# Side-chain replacements in a minibinder against a Sporomusa HNH protein

The target is the HNH endonuclease signature motif containing protein from Sporomusa.

Target sequence: MMVTPIPKTPRVSDRKTFERCKSETCEVDGSPTYGIGPHHIITRGASGPDIPENLIQLCWTCHYVKIPAGKYSQDFLFGVVGRRLRKSGEECRKAVRRAMGYAVT

Starting binder sequence: SLEEQMEARGLTRRGARIVRRAYRIFRPFVYRKYAHESEEARERRIEEFAQEALDAQQEIDEERREERRRNGGGADDDDDD

Structure prediction before any mutation:
């Protein structure tokens, strides 16, 4: 009899939170977003969670040009999100790390 | 075609990636949101967003060139791909 593999722990996924973080305007420059979804500051590929502290609504050019070009650091993006959430960017990053199971799990 | 358009523009490898990504990602959105418009109008919207993406990259490149000039042509940064 073959033992089945242990399932991997899934990343925090939350469609309702993802949808609530959508906005019609870019949180960085105010440009229209045309309904694209928010950007994960810690990416899904890095197991970034669907929590408000990790989700920033960007316009098309910020999301697909400026982020990949390195124009905005993660600390900057967490700072922008922090203003919306009335907390520091550092508090946002800590919340994300906790949701990922790092530091104090 | 998209490839012919990119060649006619003389895009760099990075520019071509930006345009391909813009078409892949934005085309389904435009076709759903603007389904009431003609195909020509929808394709124009996609091209406008692709051009905005290229313009944004050119602005970043110019900003980094200016920063290098102000800093005496000192350190390169990682905005050069």
């Amino acid at each position: 009899m073959m033992v089945t593999p242990i399932p991997k722990t899934p990343r925090v996924s939350d469609r309702k939170t993802f949808e609530r973080c959508k906005s019609e305007t870019c949180e960085v420059d105010g440009s229209p977003t045309y309904g694209i979804g928010p950007h994960h500051i810690i990416t899904r590929g890095a197991s970034g969670p669907d929590i408000p502290e990790n989700l920033i609504q960007l316009c098309w050019t910020c999301h697909y040009v400026k982020i990949p070009a390195g124009k905005y650091s993660q600390d900057f993006l967490f700072g922008v999100v922090g203003r919306r959430l009335r907390k520091s960017g550092e508090e946002c990053r800590k919340a994300v790390r906790r949701a990922m199971g790092y530091a104090v799990t | 075609s998209l490839e012919e358009q990119m060649e006619a523009r003389g895009l760099t490898r990075r520019g071509a990636r930006i345009v391909r990504r813009a078409y892949r990602i934005f085309r389904p959105f435009v076709y759903r949101k603007y389904a009431h418009e003609s195909e020509e109008a929808r394709e124009r919207r996609i091209e406008e967003f692709a051009q905005e993406a290229l313009d944004a990259q050119q602005e970043i490149d110019e900003e980094r060139r200016e920063e290098r000039r102000r800093n005496g042509g000192g350190a390169d940064d990682d905005d050069d791909d």

All structures and changes in binding described here are computational predictions, unconfirmed by measurement.

## The aromatic residues of helix 2 and the acidic tail

The first mutant carries F26G in helix 2 of the binder, and its predicted affinity falls relative to the starting design, which serves as the parent. Phe26 has no persistent contact with the target in the parent, yet with glycine in its place the binder cannot be positioned reliably. Direct contacts therefore do not explain the loss. Glycine removes a large hydrophobic ring and favors helices poorly, so the replacement may weaken the binder's own fold.

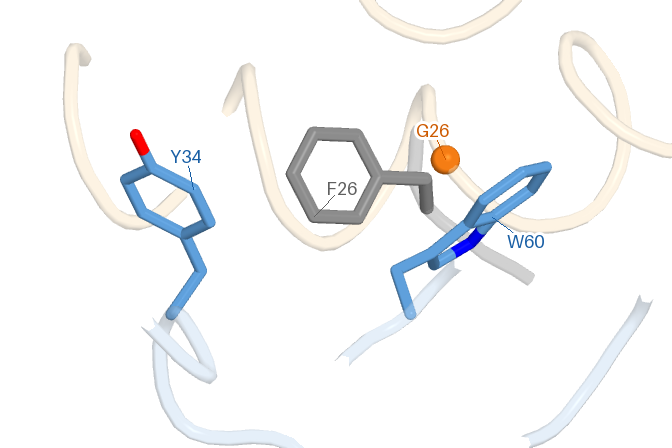
The F26G replacement with target Tyr34 and Trp60, showing the old side chain in gray, the new residue in orange and the target's residues in blue. Throughout, dashed lines are the polar contacts of just the one model drawn; the discussion ignores those that don't recur across predictions.

With F29N, one turn farther along helix 2, predicted affinity falls. The parent's Phe29 rests against target Gly35, a loop residue whose lack of a side chain lets a flat ring approach the backbone. The mutant has no dependable bound arrangement. Asparagine is smaller and more polar than phenylalanine, and probably covers this patch less well while costing more to remove from water.

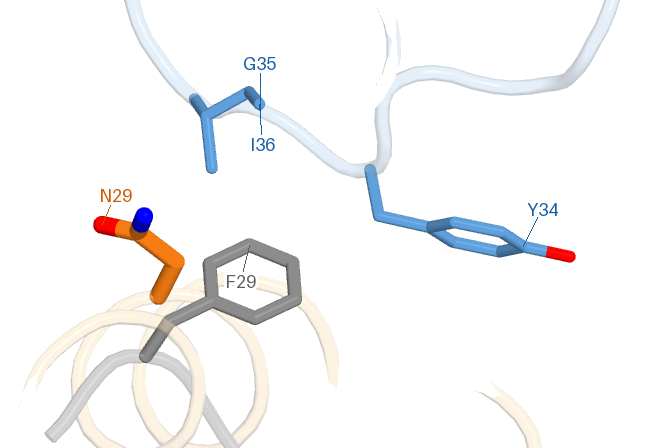
The F29N replacement, shown with target Tyr34, Gly35 and Ile36.

The replacement D79E, in the binder's acidic C-terminal tail, leaves predicted affinity about the same. Neither aspartate nor glutamate forms a lasting contact with the target from this position. The charge is preserved and the side chain grows by only a methylene group, which plausibly matters little in a loop that does not engage the target. The parent keeps Asp79.

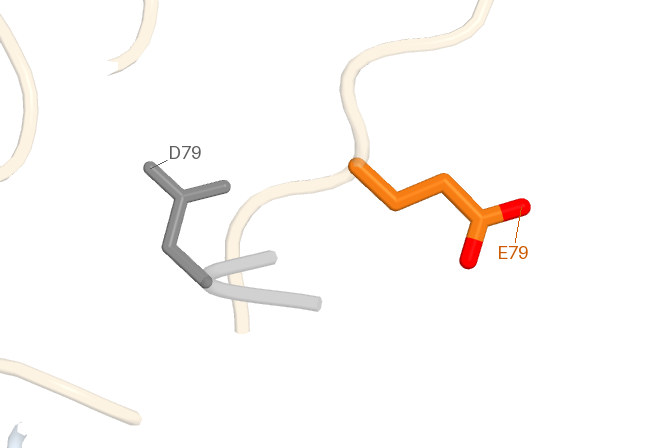
The D79E replacement, with the old binder superimposed on the new pose and no target residue near enough to draw.

## Positions around target Trp60, Thr61, Tyr64 and Val65

Predicted affinity falls when A53K is made in helix 3. In the parent, Ala53 only grazes target Trp60, Thr61 and Val65, and with lysine the binder's placement becomes uncertain. A light contact need not mean that there is room to spare. The alanine methyl group may lie where the two proteins approach closely, leaving little space for a long, charged side chain.

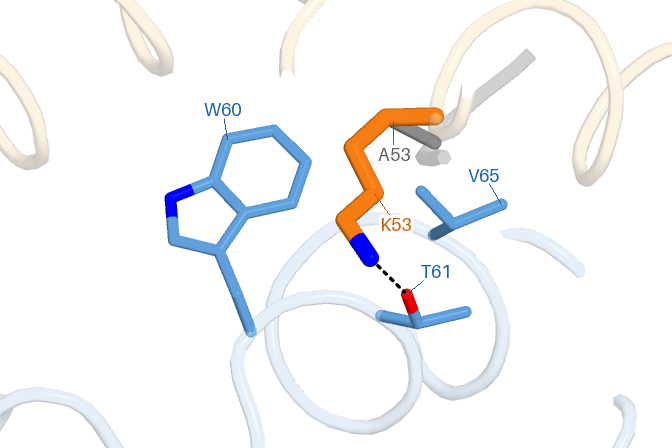
The A53K replacement alongside target Trp60, Thr61 and Val65.

For the helix 2 mutant I25V, predicted affinity is essentially unchanged. Binder Ile25 lies against target Tyr64, and valine maintains that contact. Both residues are hydrophobic and branched at the beta carbon, so the extra carbon of isoleucine appears to add little against the tyrosine. The replacement is not carried forward.

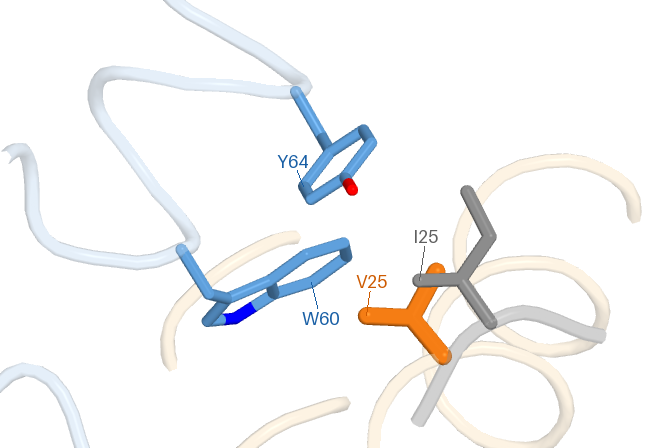
Close-up of I25V with target Trp60 and Tyr64.

A22E, a turn earlier in the same helix, brings a fall in predicted affinity. The parent's Ala22 sits against target Trp60, whereas the glutamate mutant yields no well-defined complex. A likely reason is that a methyl group fits beside the bulky tryptophan, while a longer side chain crowds it and brings a negative charge to a largely nonpolar surface. The starting design remains the parent.

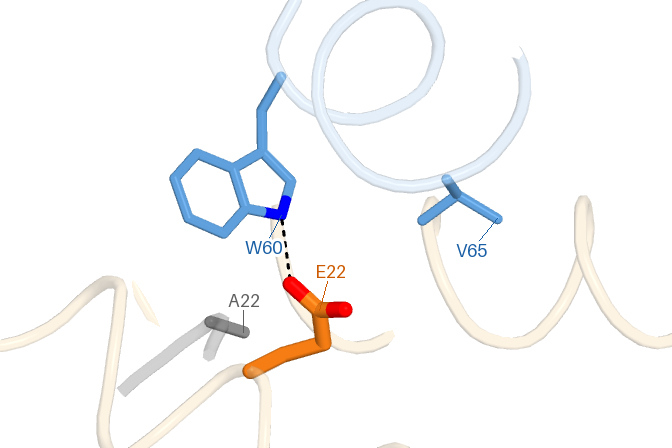
Close-up of A22E with target Trp60 and Val65.

In the helix 3 mutant E52S, predicted affinity rises. Binder Glu52 makes only glancing contact with target Thr61, and the same is true of serine. The difference appears a turn away, where binder Ala56 now meets target Val65. Exchanging a long, charged side chain for a short, neutral one may allow helix 3 to settle more closely against the target. This mutant becomes the parent.

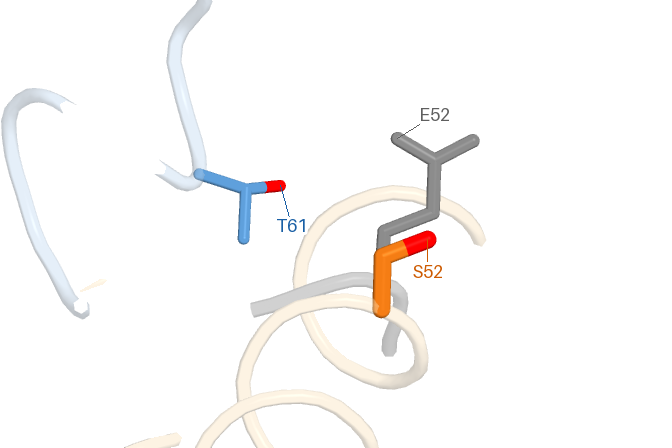
The E52S replacement beside target Thr61.

When I25L is introduced into helix 2 of that parent, predicted affinity rises. Leucine contacts target Tyr64, as isoleucine does, but other parts of the interface adjust. Binder Ser52 forms a hydrogen bond to target Thr61, binder Phe49 reaches the same threonine, and the binder's own Tyr34 meets the target's Tyr34. In exchange, binder Phe29 loses contact with target Ile36, and binder Ala56 with target Val65.

Because isoleucine, valine and leucine all reach target Tyr64 and only leucine improves the prediction, shape seems to matter more than the mere presence of a hydrophobic contact. Leucine branches farther from the backbone and is more favorable in a helix than the other two, and either property could change how helix 2 is seated. I25L joins E52S in the parent.

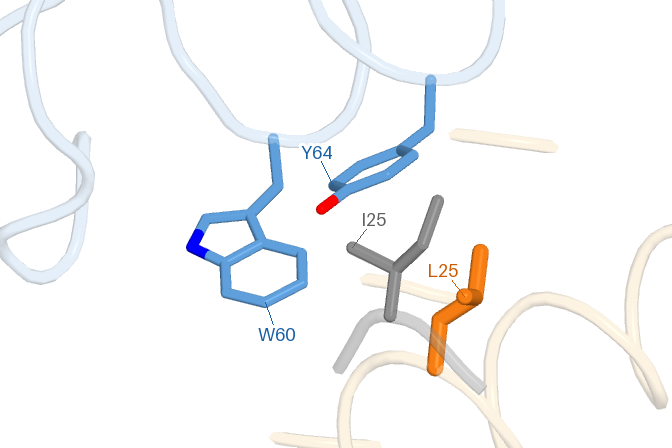
The I25L replacement, shown with target Trp60 and Tyr64.

Q57R alters helix 3, and predicted affinity falls. Gln57 only brushes target Val65 in this parent, and arginine makes fuller contact with it, but binder Phe49 loses its contact with target Thr61. Valine offers nothing to pair with a positive charge, and accommodating the longer side chain may shift the helix. More contact at one position thus need not improve the whole interface, and Gln57 is retained.

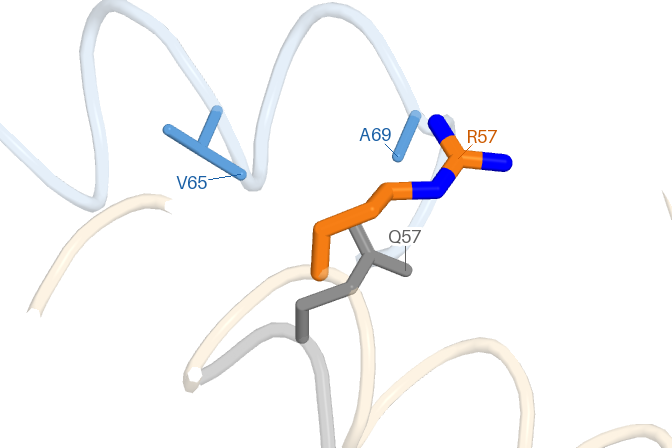
The Q57R replacement alongside target Val65 and Ala69.

## Binder positions outside the direct contacts

With E48A in helix 3, predicted affinity falls sharply. Binder Glu48 has no sustained contact with the target, but the alanine mutant cannot be placed on the target with any certainty. The contacts offer no explanation. Alanine is normally well tolerated in helices, so one possibility is that the glutamate contributes through charge interactions within the binder. The parent is unchanged.

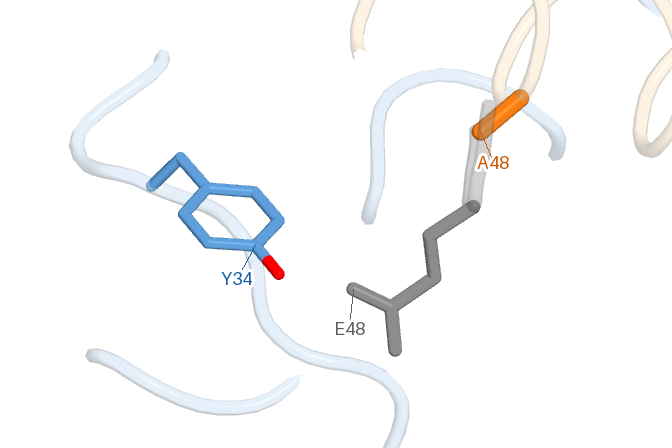
Close-up of E48A with target Tyr34.

With T12S, in the loop leading into helix 2, predicted affinity rises sharply. Neither threonine nor serine engages the target steadily, but new contacts appear just downstream. Binder Arg14 forms a hydrogen bond to the backbone of target Pro68, and binder Ile18 settles against target Val65 and Pro68. The contact between the binder's Tyr34 and the target's Tyr34 is lost, as is that between binder Phe49 and target Thr61.

The effect appears to be indirect. Serine keeps the hydroxyl group that can cap the start of a helix but lacks threonine's methyl group, which may let the beginning of helix 2 approach the target differently. Isoleucine suits the nonpolar valine and proline, and arginine is a good hydrogen-bond donor for a backbone carbonyl. The parent now carries T12S, I25L and E52S.

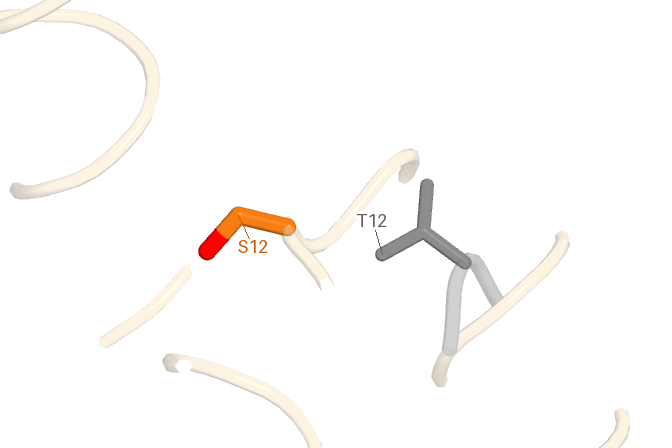
The T12S replacement, with the old binder overlaid on the new pose and no target residue close enough to show.

## The surface at target Tyr34 and Trp60

The helix 3 replacement F49D produces a large fall in predicted affinity. The parent's Phe49 lies against target Trp60, and aspartate contacts both that residue and target Tyr34. Elsewhere, binder Ala22 gains contact with target Trp60 and binder Tyr34 with target Tyr34, while binder Phe29 loses its hold on the tryptophan. The new contacts evidently do not compensate, probably because a small, charged group is a poor substitute for a phenyl ring against an aromatic surface.

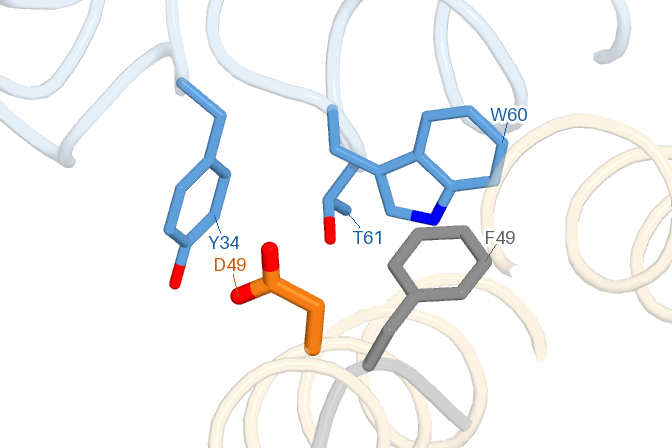
The F49D replacement, shown with target Tyr34, Trp60 and Thr61.

For F49V, at the same position, predicted affinity also falls steeply. Valine contacts target Tyr34 as well as Trp60, binder Ala22 again meets target Trp60, and binder Phe26 reaches target Tyr34 and Ile36. However, the hydrogen bond from binder Arg14 to target Pro68 disappears, along with the contacts of binder Ile18 with target Val65 and Pro68.

Since valine is nonpolar, charge alone cannot account for both results at position 49. Together they suggest that the size or aromatic character of phenylalanine is needed, and that the interface rearranges unfavorably around a smaller residue. Phe49 stays in the parent.

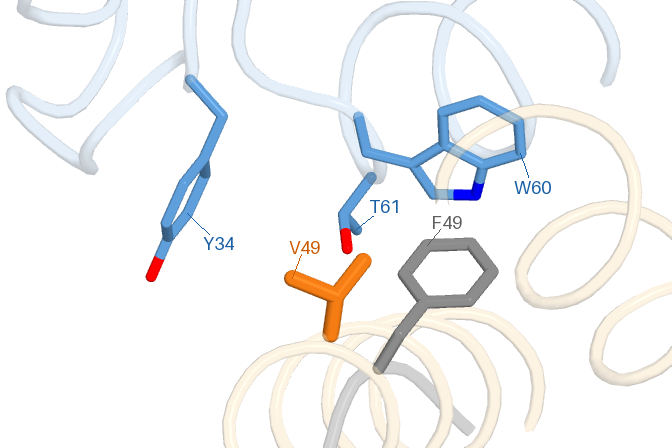
The F49V replacement, shown with target Tyr34, Trp60 and Thr61.

## Helix 3 along the target from Thr61 to Lys71

Predicted affinity falls markedly in the mutant E63L. In the parent, Glu63 on helix 3 forms a salt bridge with Lys71 in a target loop, and with leucine no reliable binding mode emerges. Leucine suits a helix but cannot pair with the lysine's positive charge, so loss of the salt bridge is the simplest interpretation.

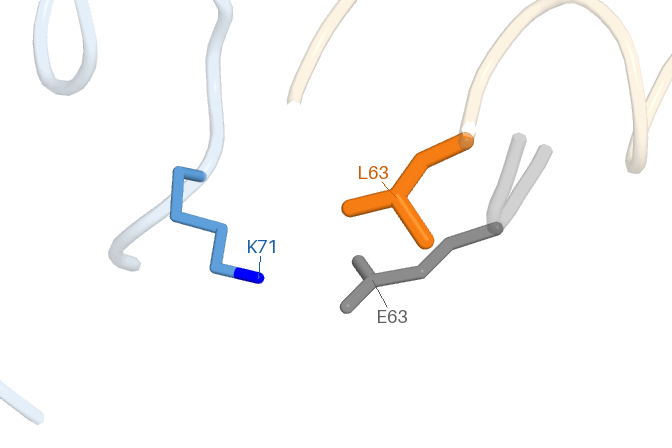
The E63L replacement beside target Lys71.

A53Q revisits position 53 of helix 3, and predicted affinity falls by a wide margin. The parent's Ala53 lightly touches target Thr61 and Val65, while the glutamine mutant has no clearly defined position on the target. Neutral glutamine and charged lysine both lower the prediction, although in different parents. This points to side-chain size as the shared problem.

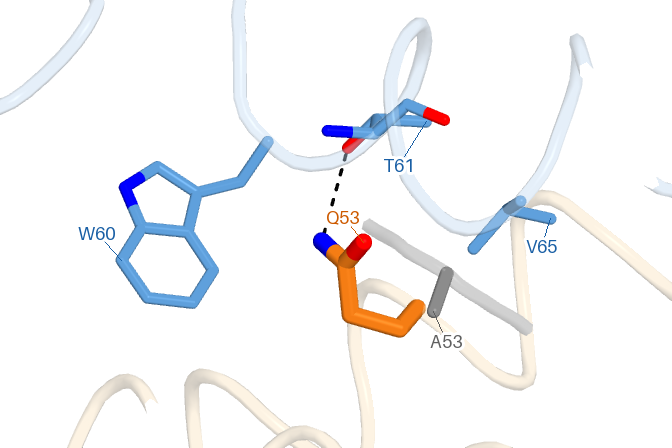
Close-up of A53Q with target Trp60, Thr61 and Val65.

After the replacement R64K, farther along helix 3, predicted affinity holds roughly steady. Binder Arg64 donates a hydrogen bond to the backbone of target Ala69, and lysine does the same. A long, positively charged donor seems sufficient, with no evident need for arginine's guanidinium group. The parent retains Arg64.

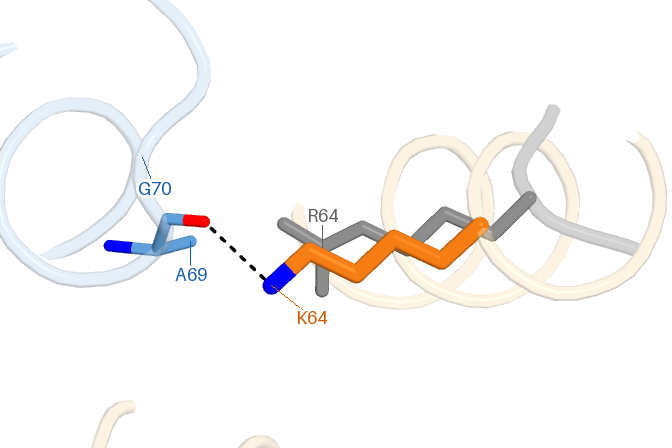
The R64K replacement alongside target Ala69 and Gly70.

In the helix 3 mutant I60N, predicted affinity falls substantially. The parent's Ile60 nestles among target Lys66, Ala69 and Lys71, and the asparagine mutant gives no trustworthy model of the complex. Although lysines end in a charge, their hydrocarbon stems can form a nonpolar surface together with a neighboring alanine. Isoleucine probably complements that surface much better than a polar amide does, and it is kept.

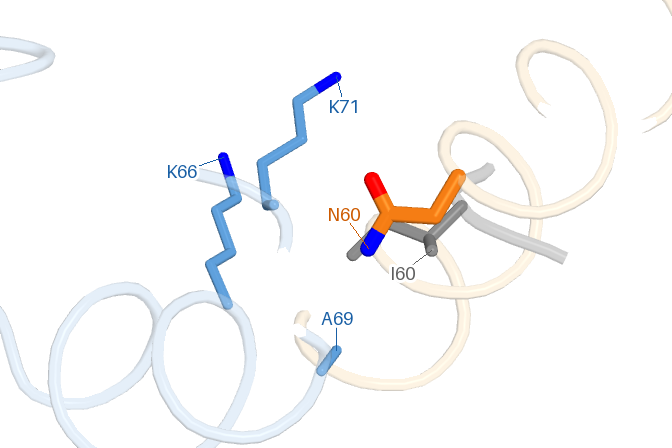
The I60N mutant superimposed on the parent's pose, with target Lys66, Ala69 and Lys71.

## The interface as a whole

The best design overall combines T12S, I25L and E52S. Its predicted affinity is far higher than that of the starting design, and its interface is modelled with confidence.

Final binder sequence: SLEEQMEARGLSRRGARIVRRAYRLFRPFVYRKYAHESEEARERRIEEFAQSALDAQQEIDEERREERRRNGGGADDDDDD

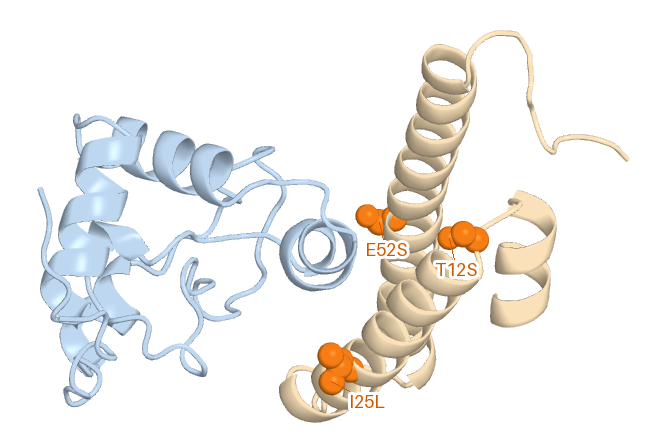
The whole final complex, with the target in pale blue, the binder in pale orange and the side chains that differ from the start as orange spheres.

The predictions favor a binder that covers the target's Trp60, Tyr64 and Val65 with a largely hydrophobic face built from two helices. In the final model, binder Leu25, Phe26, Phe29 and Phe49 gather around target Trp60, and binder Ala22 and Leu25 meet target Tyr64. Binder Ile18 covers target Val65, Pro68 and Ala69, while binder Ile60 lies among target Lys66, Ala69 and Lys71. Binder Lys33, Ala56 and Gln57 add contacts with target Tyr34, Lys66 and Val65, respectively. Among the binder residues compared, phenylalanine is preferred at 26, 29 and 49, leucine at 25, isoleucine at 60, and the small side chain of alanine at 22 and 53.

Around this face, the predictions favor polar groups with specific partners. Binder Ser52 offers a short hydroxyl side chain to target Thr61, and binder Glu63 pairs with target Lys71. Binder Arg14 and either arginine or lysine at 64 donate hydrogen bonds to the target backbone at Pro68 and Ala69, respectively. Serine at binder position 12 and glutamate at 48 are also favored, even though neither makes a steady contact with the target.

The changes to avoid in the binder, according to the predictions, are smaller residues in place of the three phenylalanines, long side chains at 22 or 53, arginine at 57, a polar residue such as asparagine at 60, and nonpolar replacements for the glutamates at 48 and 63.